Mutating a nanobody against a bacterial carrier domain protein

The target was a bacterial carrier domain-containing protein. Its site was a mostly helical surface with adjoining loops, where exposed hydrophobic side chains lay among acidic and polar ones.

Target sequence: MTYSSEVPIERAGIIELITTSAQDVLQMRDGAGEQLPVLGEETRLIGQGAILDSLGLVSLIVEVEQRLSDELGINLILADERAMSQKRSPFRSIGALADYICDLIAEQGAHA

The binder was a 119-residue nanobody, starting from this sequence: QLQLVESGGGLVQPGGSLRLSCEASGSVSSINLMAWYRQAPGKQRELVAWIFKGFMTGYADSVKGRFTISRDNAKNTVYLQMNSLRPEDTAIYYCAAYTRRGYKLEKHWGKGTPVTVSS

Co-folded model of the target and the binder:
């Protein structure tokens, strides 16, 4: 059986990639306890109830960019002026970030 | 090897100002994320400010409006301008730089520069 090396990118897979990255960042934090919160697409990344401080958020974004490149072959820049100029931050939750990534991937395919 | 050298610490009166510097040197790839931390006696090291790609910055609530982080990319140097200093700002201030190791960031520390705000 011969199969194409190109694999469709699913929102659920993007959520899992972000969640894994958030767990890594949480484990890296100085003074963090051993307990990790349960993470899901509604998990807040900024504002009230956020699981990360602002440095943790930037660290998450850097790791997500790297995983997208290495695991999925997708080269996106998430921490840039476009993302910062959004009327509603794409970094507000894991789900919002996943939606933003999916939107960027779709744009990349439309321009190819 | 990456080396981080902090300078600019010292003794200052409340309401005074200091400018800390951190120069990164060594055979490493471009460093996009740098931060200042501080550790007061008997307390855990805490994040003070960070700068990413020269334009994204963040601050701890306790220093917002008083401290400003900036970066000179030509010298690979990060600064922390500390104004309106208070006794509770007394701490050893550490520079940190973040480099990539696989998927994860690896944090590198400087040796620290002491700041004392004495009333």
């Amino acid at each position: 059986m011969t199969y194409s090396s190109e694999v469709p990118i699913e929102r659920a897979g993007i959520i899992e990639l972000i969640t894994t990255s958030a767990q890594d960042v949480l484990q890296m934090r100085d003074g963090a306890g051993e307990q990790l919160p349960v993470l899901g697409e509604e998990t807040r990344l900024i504002g009230q109830g956020a699981i990360l401080d602002s440095l943790g958020l930037v660290s998450l974004i850097v790791e997500v960019e790297q995983r997208l490149s290495d695991e999925l072959g997708i080269n996106l820049i998430l921490a840039d002026e476009r993302a910062m100029s959004q009327k509603r931050s794409p970094f507000r939750s894991i789900g919002a970030l996943a939606d933003y990534i999916c939107d960027l991937i779709a744009e990349q395919g439309a321009h190819a | 090897q990456l080396q981080l050298v902090e300078s600019g610490g010292g003794l200052v009166q409340p309401g005074g100002s200091l400018r800390l510097s951190c120069e990164a040197s060594g055979s490493v790839s471009s460093i996009n994320l740098m931060a200042w931390y501080r550790q007061a006696p008997g307390k855990q090291r805490e994040l003070v400010a960070w700068i990413f790609k020269g334009f994204m910055t963040g601050y701890a609530d306790s220093v917002k409006g008083r401290f400003t982080i900036s970066r000179d990319n030509a010298k690979n140097t990060v600064y922390l301008q500390m104004n309106s200093l208070r006794p509770e700002d007394t701490a050893i201030y550490y520079c940190a730089a973040y480099t990539r190791r696989g998927y994860k960031l690896e944090k590198h520390w400087g040796k620290g520069t002491p700041v004392t705000v004495s009333s």

Residues are numbered sequentially along each chain, not by an antibody scheme. Initially, the binder's CDR2 loop rested on target Ser54, Leu55, Val58, Val62 and the stretch from Ala79 to Met84, while CDR3 reached toward target Glu63, Gln66 and Arg67.

Every effect on binding described here came from a computed interface score rather than an experiment, and the structures were predictions too. Each mutant was made from the best design so far and compared with it.

1. F55V scored above the starting design and was kept. In CDR2, Phe55 had rested against target Asp80 and Glu81, whereas valine found no consistent partner. Binder Met56 picked up target Glu81, and binder Tyr98 and Leu105 reached target Met28, so the smaller side chain may have let other residues settle more favorably.

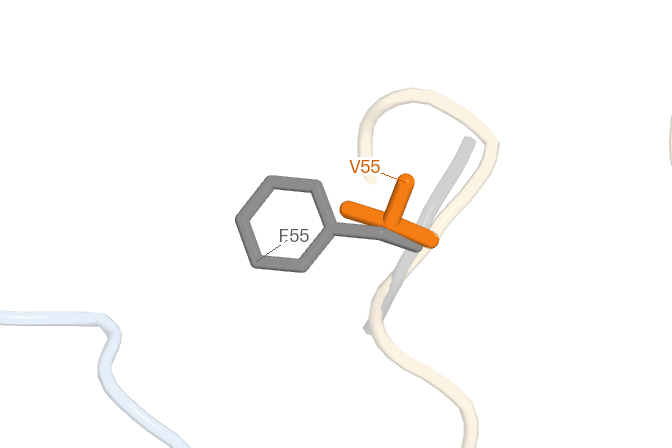
F55V, with the old binder overlaid on the new pose, the old side chain gray and the new orange; target residues, otherwise blue, are too distant to appear. Only one of the repeated predictions is pictured each time, with dashes for its possible hydrogen bonds; the text counts only contacts that most of the models share.

2. Y103H was inferior by the score. In CDR3, Tyr103 had spread across target Glu63, Gln66, Arg67, Asp70 and Glu71. Histidine hydrogen-bonded to Arg67 but covered only that residue and Gln66, and the bond probably did not repay the lost packing.

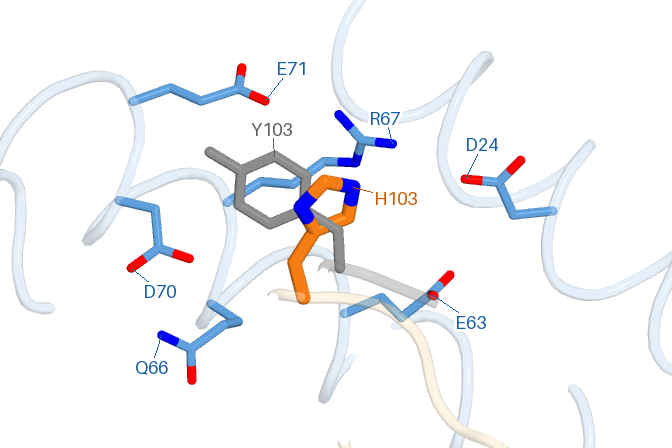
Y103H beside target Glu63, Gln66, Arg67, Asp70 and Glu71.

3. K107I lowered predicted affinity. Lys107 in CDR3 had touched target Met28 and formed a salt bridge with target Asp30. Isoleucine cannot pair charges that way, although the mutant could not be placed reliably enough to confirm a cause.

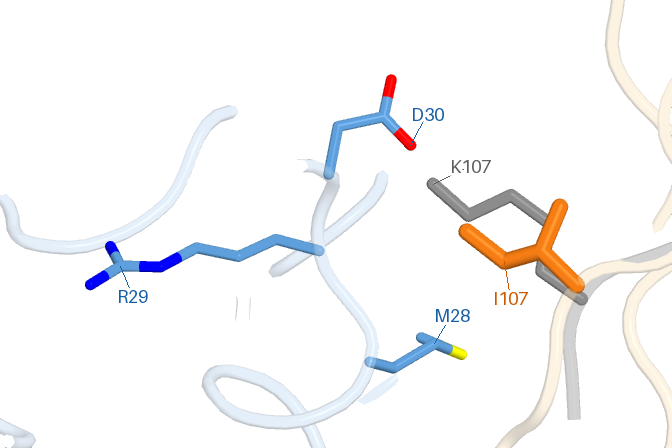
K107I overlaid on the earlier pose, near target Met28, Arg29 and Asp30.

4. L105I was predicted to be damaging. Leu105 in CDR3 had lain against target Met28 and Ser59. Isoleucine is equally large but branches closer to the backbone, which may have fitted poorly; the mutant's binding geometry remained uncertain.

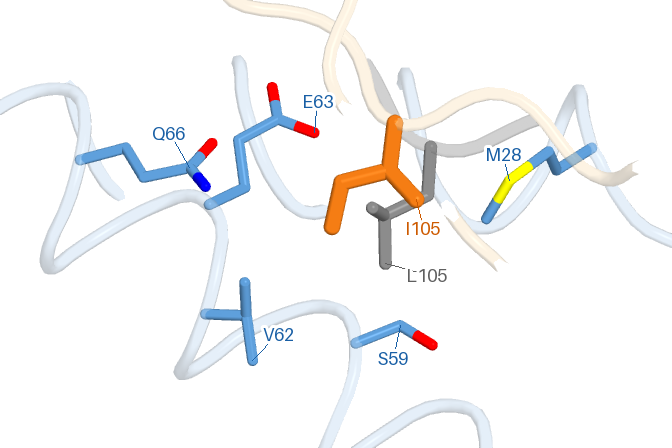
L105I among target Met28, Ser59, Val62, Glu63 and Gln66.

5. F52M+Y103P scored far below the best design so far. The mutations removed a CDR2 ring from target Val58, Val62 and Ala79, and a CDR3 ring from the surface around target Gln66. Proline may also have distorted its loop, but no dependable pose emerged and neither mutation was tested alone.

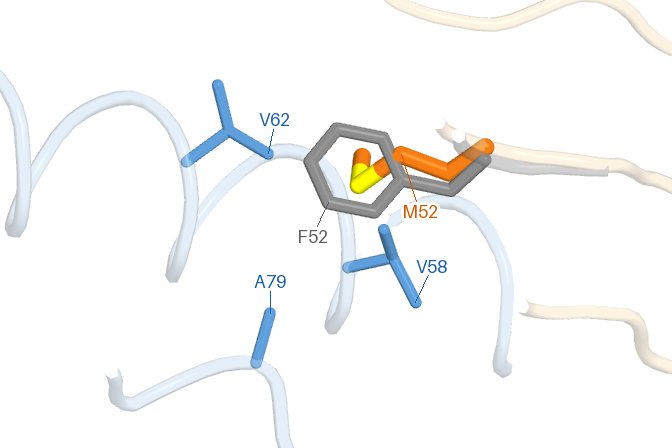
F52M overlaid on the earlier pose, near target Val58, Val62 and Ala79.

6. Y103W was far superior by the score and became the best design so far. Tryptophan stayed on target Glu63, Gln66 and Arg67 and hydrogen-bonded to Glu71. Binder Leu105 gained packing on target Val62 and a backbone hydrogen bond to Glu63. Together these changes apparently outweighed the loss of the salt bridge from binder Lys107.

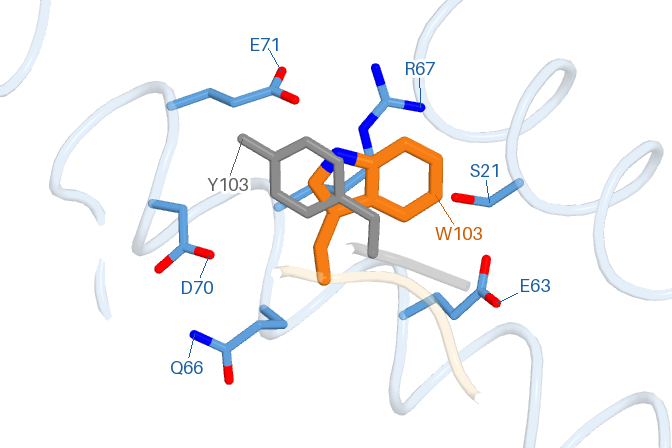
Y103W beside target Glu63, Gln66, Arg67, Asp70 and Glu71.

7. K53R+G58D+W103Y raised predicted affinity and was carried forward. The pose shifted, and previously idle CDR2 positions joined the interface: Arg53 formed a salt bridge with target Glu65 and lay against Ile77 and Ala79, while binder Asp58 hydrogen-bonded to target Ser54. The restored Tyr103 bonded to target Asp70 in place of Glu71. Since tyrosine had earlier trailed tryptophan, the CDR2 pair plausibly supplied the gain, though this mutant did not isolate it.

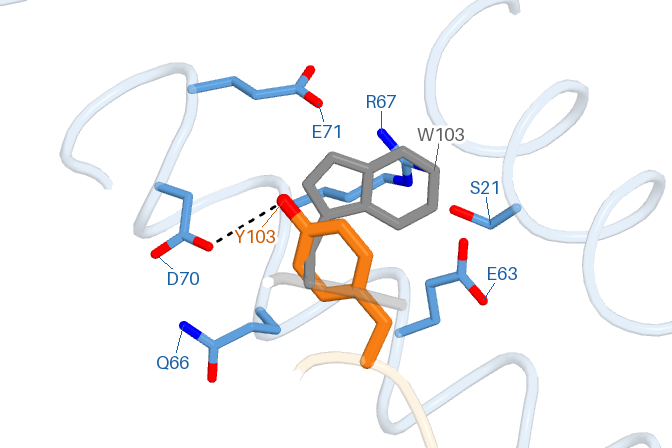
W103Y beside target Glu63, Gln66, Arg67, Asp70 and Glu71.

8. Y103M+K107P was predicted to be advantageous, and both mutations were kept. Binder Met103 left target Gln66, Arg67 and Asp70 for Asp24 and Met28, retaining Glu63; its flexible, nonpolar chain may suit a neighboring methionine. Binder position 107 made no lasting contact before or after, though proline could have stiffened CDR3. Binder Arg100 also gained a salt bridge to target Glu63.

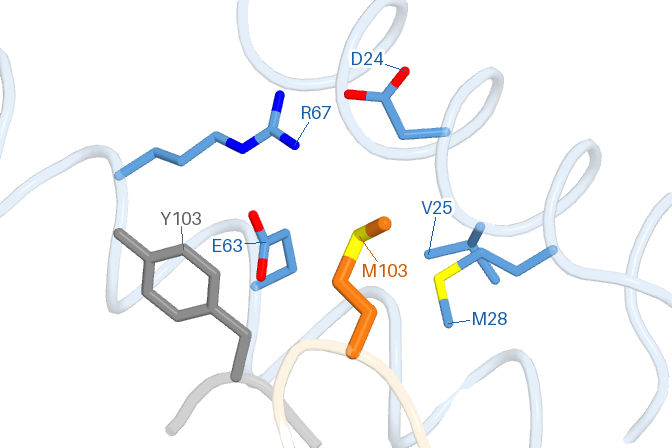
Y103M, with the old binder overlaid on the new pose, near target Asp24, Val25, Met28 and Glu63.

9. R53Y+M56S gave much lower predicted affinity. Tyrosine removed the CDR2 charge paired with target Glu65, and serine replaced a methionine nestled among target Leu57, Ile61, Met84 and Phe91. A short polar side chain seems ill suited to that hydrophobic patch, but the modelled complex was too uncertain to show what followed.

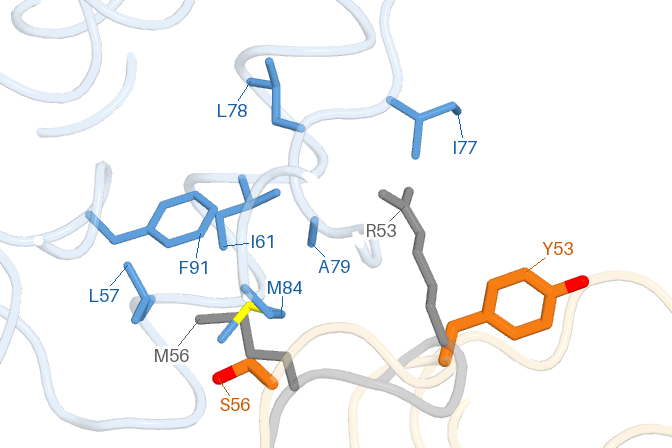
R53Y+M56S overlaid on the earlier pose, near target Leu57, Ile61, Ile77, Ala79, Met84 and Phe91.

10. Y98G+M103Y scored below the best design so far. Binder Tyr103 returned to target Gln66, Arg67 and Asp70, giving up Asp24 and Met28. Tyr98 in CDR3 had only grazed target Leu55, and glycine made no stable contact. Either the move at 103 or a floppier loop could have been responsible.

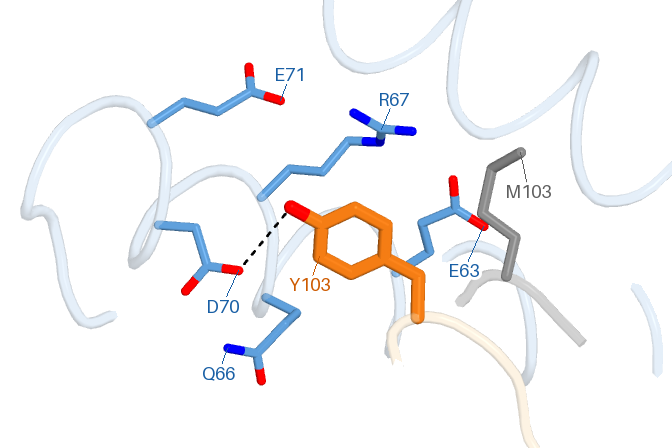
M103Y, with the old binder overlaid on the new pose, near target Glu63, Gln66, Arg67 and Asp70.

11. W50Y+F52L+L105M was far inferior by the score. In CDR2, Tyr50 kept tryptophan's packing partners but lost the hydrogen bond to target Ser54, and Leu52 no longer reached target Val62. Binder Met105 added target Ser59 alongside Val58. Shrinking both aromatic residues was a plausible cause, although the three effects were not separated.

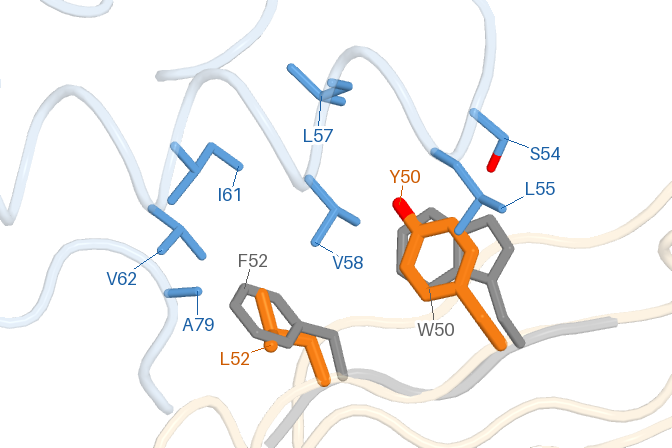
W50Y+F52L facing target Ser54, Leu55, Val58, Val62 and Ala79.

12. L33Y+R100E+K104R was predicted to be severely damaging. In CDR1, Tyr33 extended beyond target Val58 to hydrogen-bond with Ser54, while binder Trp50 lost its own bond to that serine. Binder Glu100 gave up the salt bridge to target Glu63, which might now repel it, and binder Arg104 lost lysine's contact with target Met28.

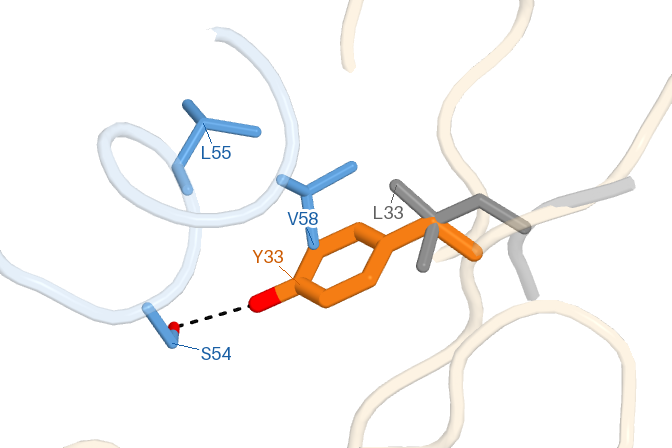
L33Y beside target Ser54, Leu55 and Val58.

13. I31Y+Y98W scored far below the best design so far. Tyr31 in CDR1 touched target Val62 as isoleucine had, and Trp98 in CDR3 lost the faint contact with target Leu55. Binder Leu47 and Trp50 also came away from Leu55, suggesting that the added bulk disturbed nearby packing.

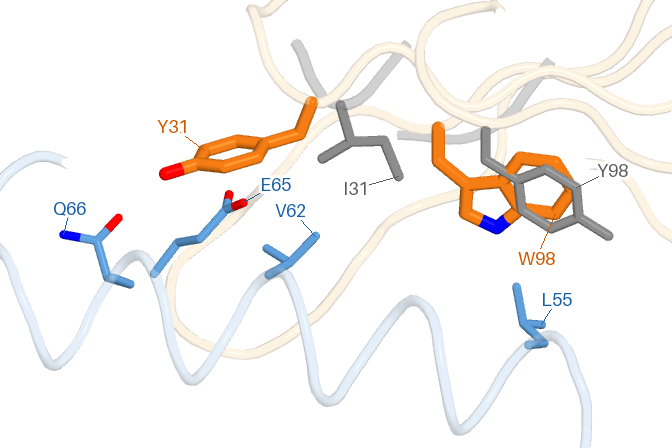
I31Y+Y98W with target Leu55, Val62, Glu65 and Gln66.

14. R100I was predicted to be tolerated, scoring about the same, and was not kept. In CDR3, isoleucine preserved the contact with target Val62 but lost the salt bridge to Glu63. Binder Met103 gained target Val25 and a backbone hydrogen bond to Ser59, so the bridge was apparently either dispensable or compensated.

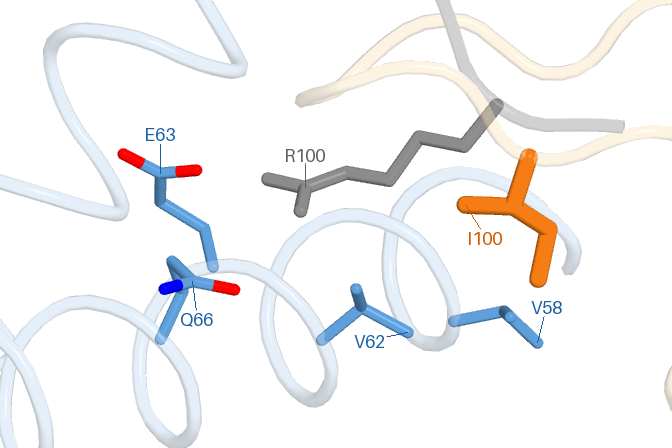
R100I near target Val58, Val62, Glu63 and Gln66.

15. D58Q+Y98R sharply lowered predicted affinity. Binder Gln58 lost aspartate's hydrogen bond and merely brushed target Ser54. Binder Arg98 settled against target Leu55, but binder Leu47 and Trp50 lost their hold on it, probably a poor exchange at a hydrophobic residue.

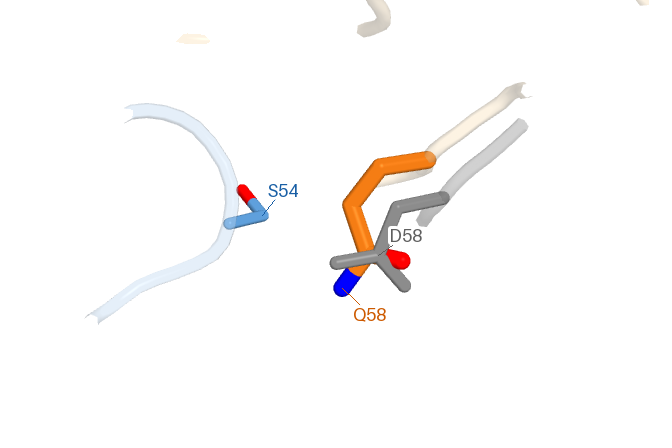
D58Q beside target Ser54.

16. R53I was far inferior by the score. Binder Arg53 had combined a salt bridge to target Glu65 with packing against Ile77 and Ala79. No trustworthy pose was found with isoleucine, but this single mutation showed that the prediction depended on the arginine, presumably for its charge, its reach or both.

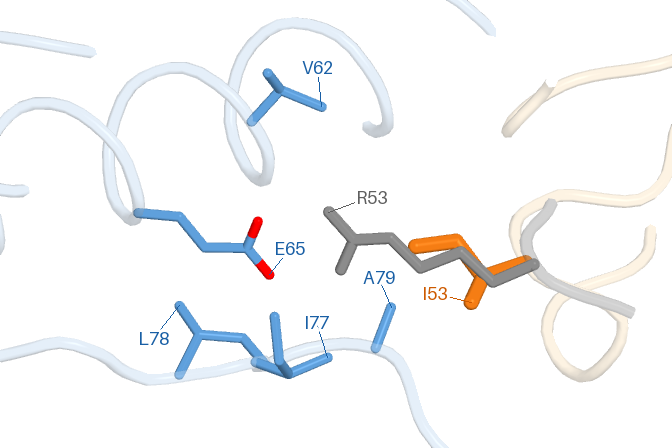
R53I overlaid on the earlier pose, near target Glu65, Ile77 and Ala79.

17. W50H+R53I scored far below the best design so far. Besides removing the same arginine, it put a smaller, more polar ring where binder Trp50 had covered target Ser54, Leu55 and Val58. The pose was again unresolved, and because R53I alone was so costly, histidine's share could not be judged.

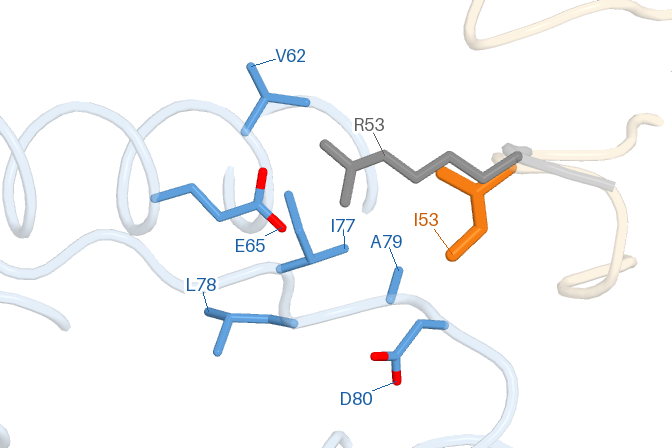
R53I overlaid on the earlier pose, near target Glu65, Ile77, Ala79 and Asp80.

18. D58E+R100Q gave lower predicted affinity. Binder Glu58 kept its charge but lost the hydrogen bond to target Ser54, while binder Gln100 lost the bridge to target Glu63 and scarcely met Val62. Since R100I had shed that bridge without penalty, the extra length at 58 or weaker packing at 100 seemed likelier causes.

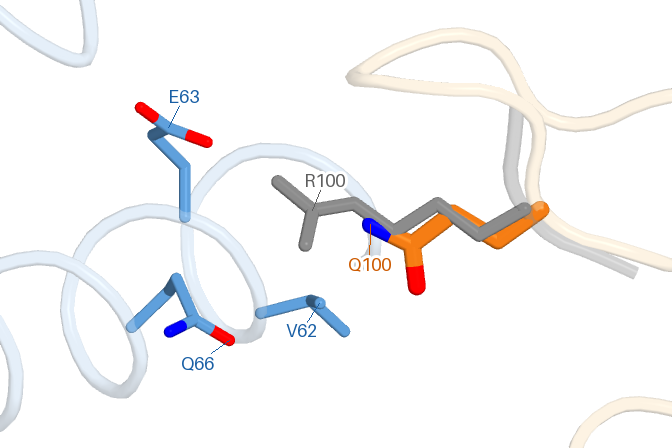
R100Q near target Val62, Glu63 and Gln66.

The best design overall was mutant 8, which differed from the start by K53R+F55V+G58D+Y103M+K107P. It scored far above the starting design, and its interface was predicted with confidence.

Final sequence: QLQLVESGGGLVQPGGSLRLSCEASGSVSSINLMAWYRQAPGKQRELVAWIFRGVMTDYADSVKGRFTISRDNAKNTVYLQMNSLRPEDTAIYYCAAYTRRGMKLEPHWGKGTPVTVSS

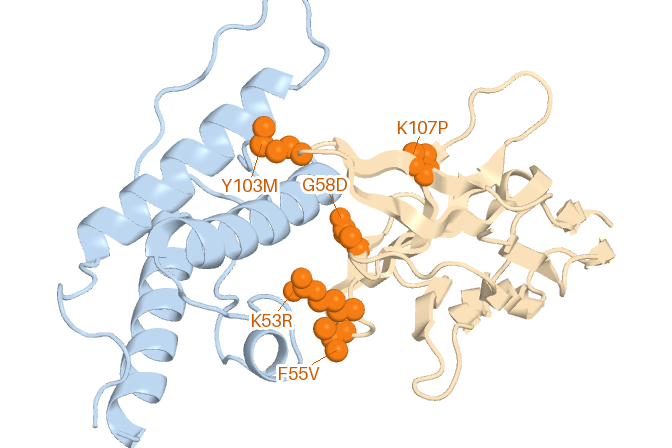
The final complex, with the target pale blue, the binder pale orange and side chains that differ from the start as orange spheres.

The predictions favored an interface carried largely by CDR2, with a hydrophobic center and polar partners at its edges. Binder Trp50 and Phe52 laid large aromatic rings over target Leu55, Val58, Val62 and Ala79. Binder Met56 supplied a long nonpolar chain for the patch around target Ile61 and Met84, and valine was preferred to phenylalanine at binder position 55. At the edges, the favored binder residues were a long, positive Arg53 for target Glu65 and a short Asp58 for target Ser54. Support for Arg53 and Val55 came from single mutations, and for the others only from combinations.

CDR3 allowed more choice. Position 103 could use a large ring near target Gln66 and Arg67, with tryptophan ahead of tyrosine and histidine behind, or methionine near target Met28 when accompanied by binder Pro107. Position 100 accepted arginine or isoleucine, both resting on target Val62, and leucine was preferred to isoleucine at 105.

The predictions argued most directly against replacing binder Arg53. More tentatively, they disfavored shrinking binder residues 50, 52 or 56, lengthening 58, adding bulk at 31 or 33, replacing Tyr98, and placing a negative charge at 100 near the target's Glu63.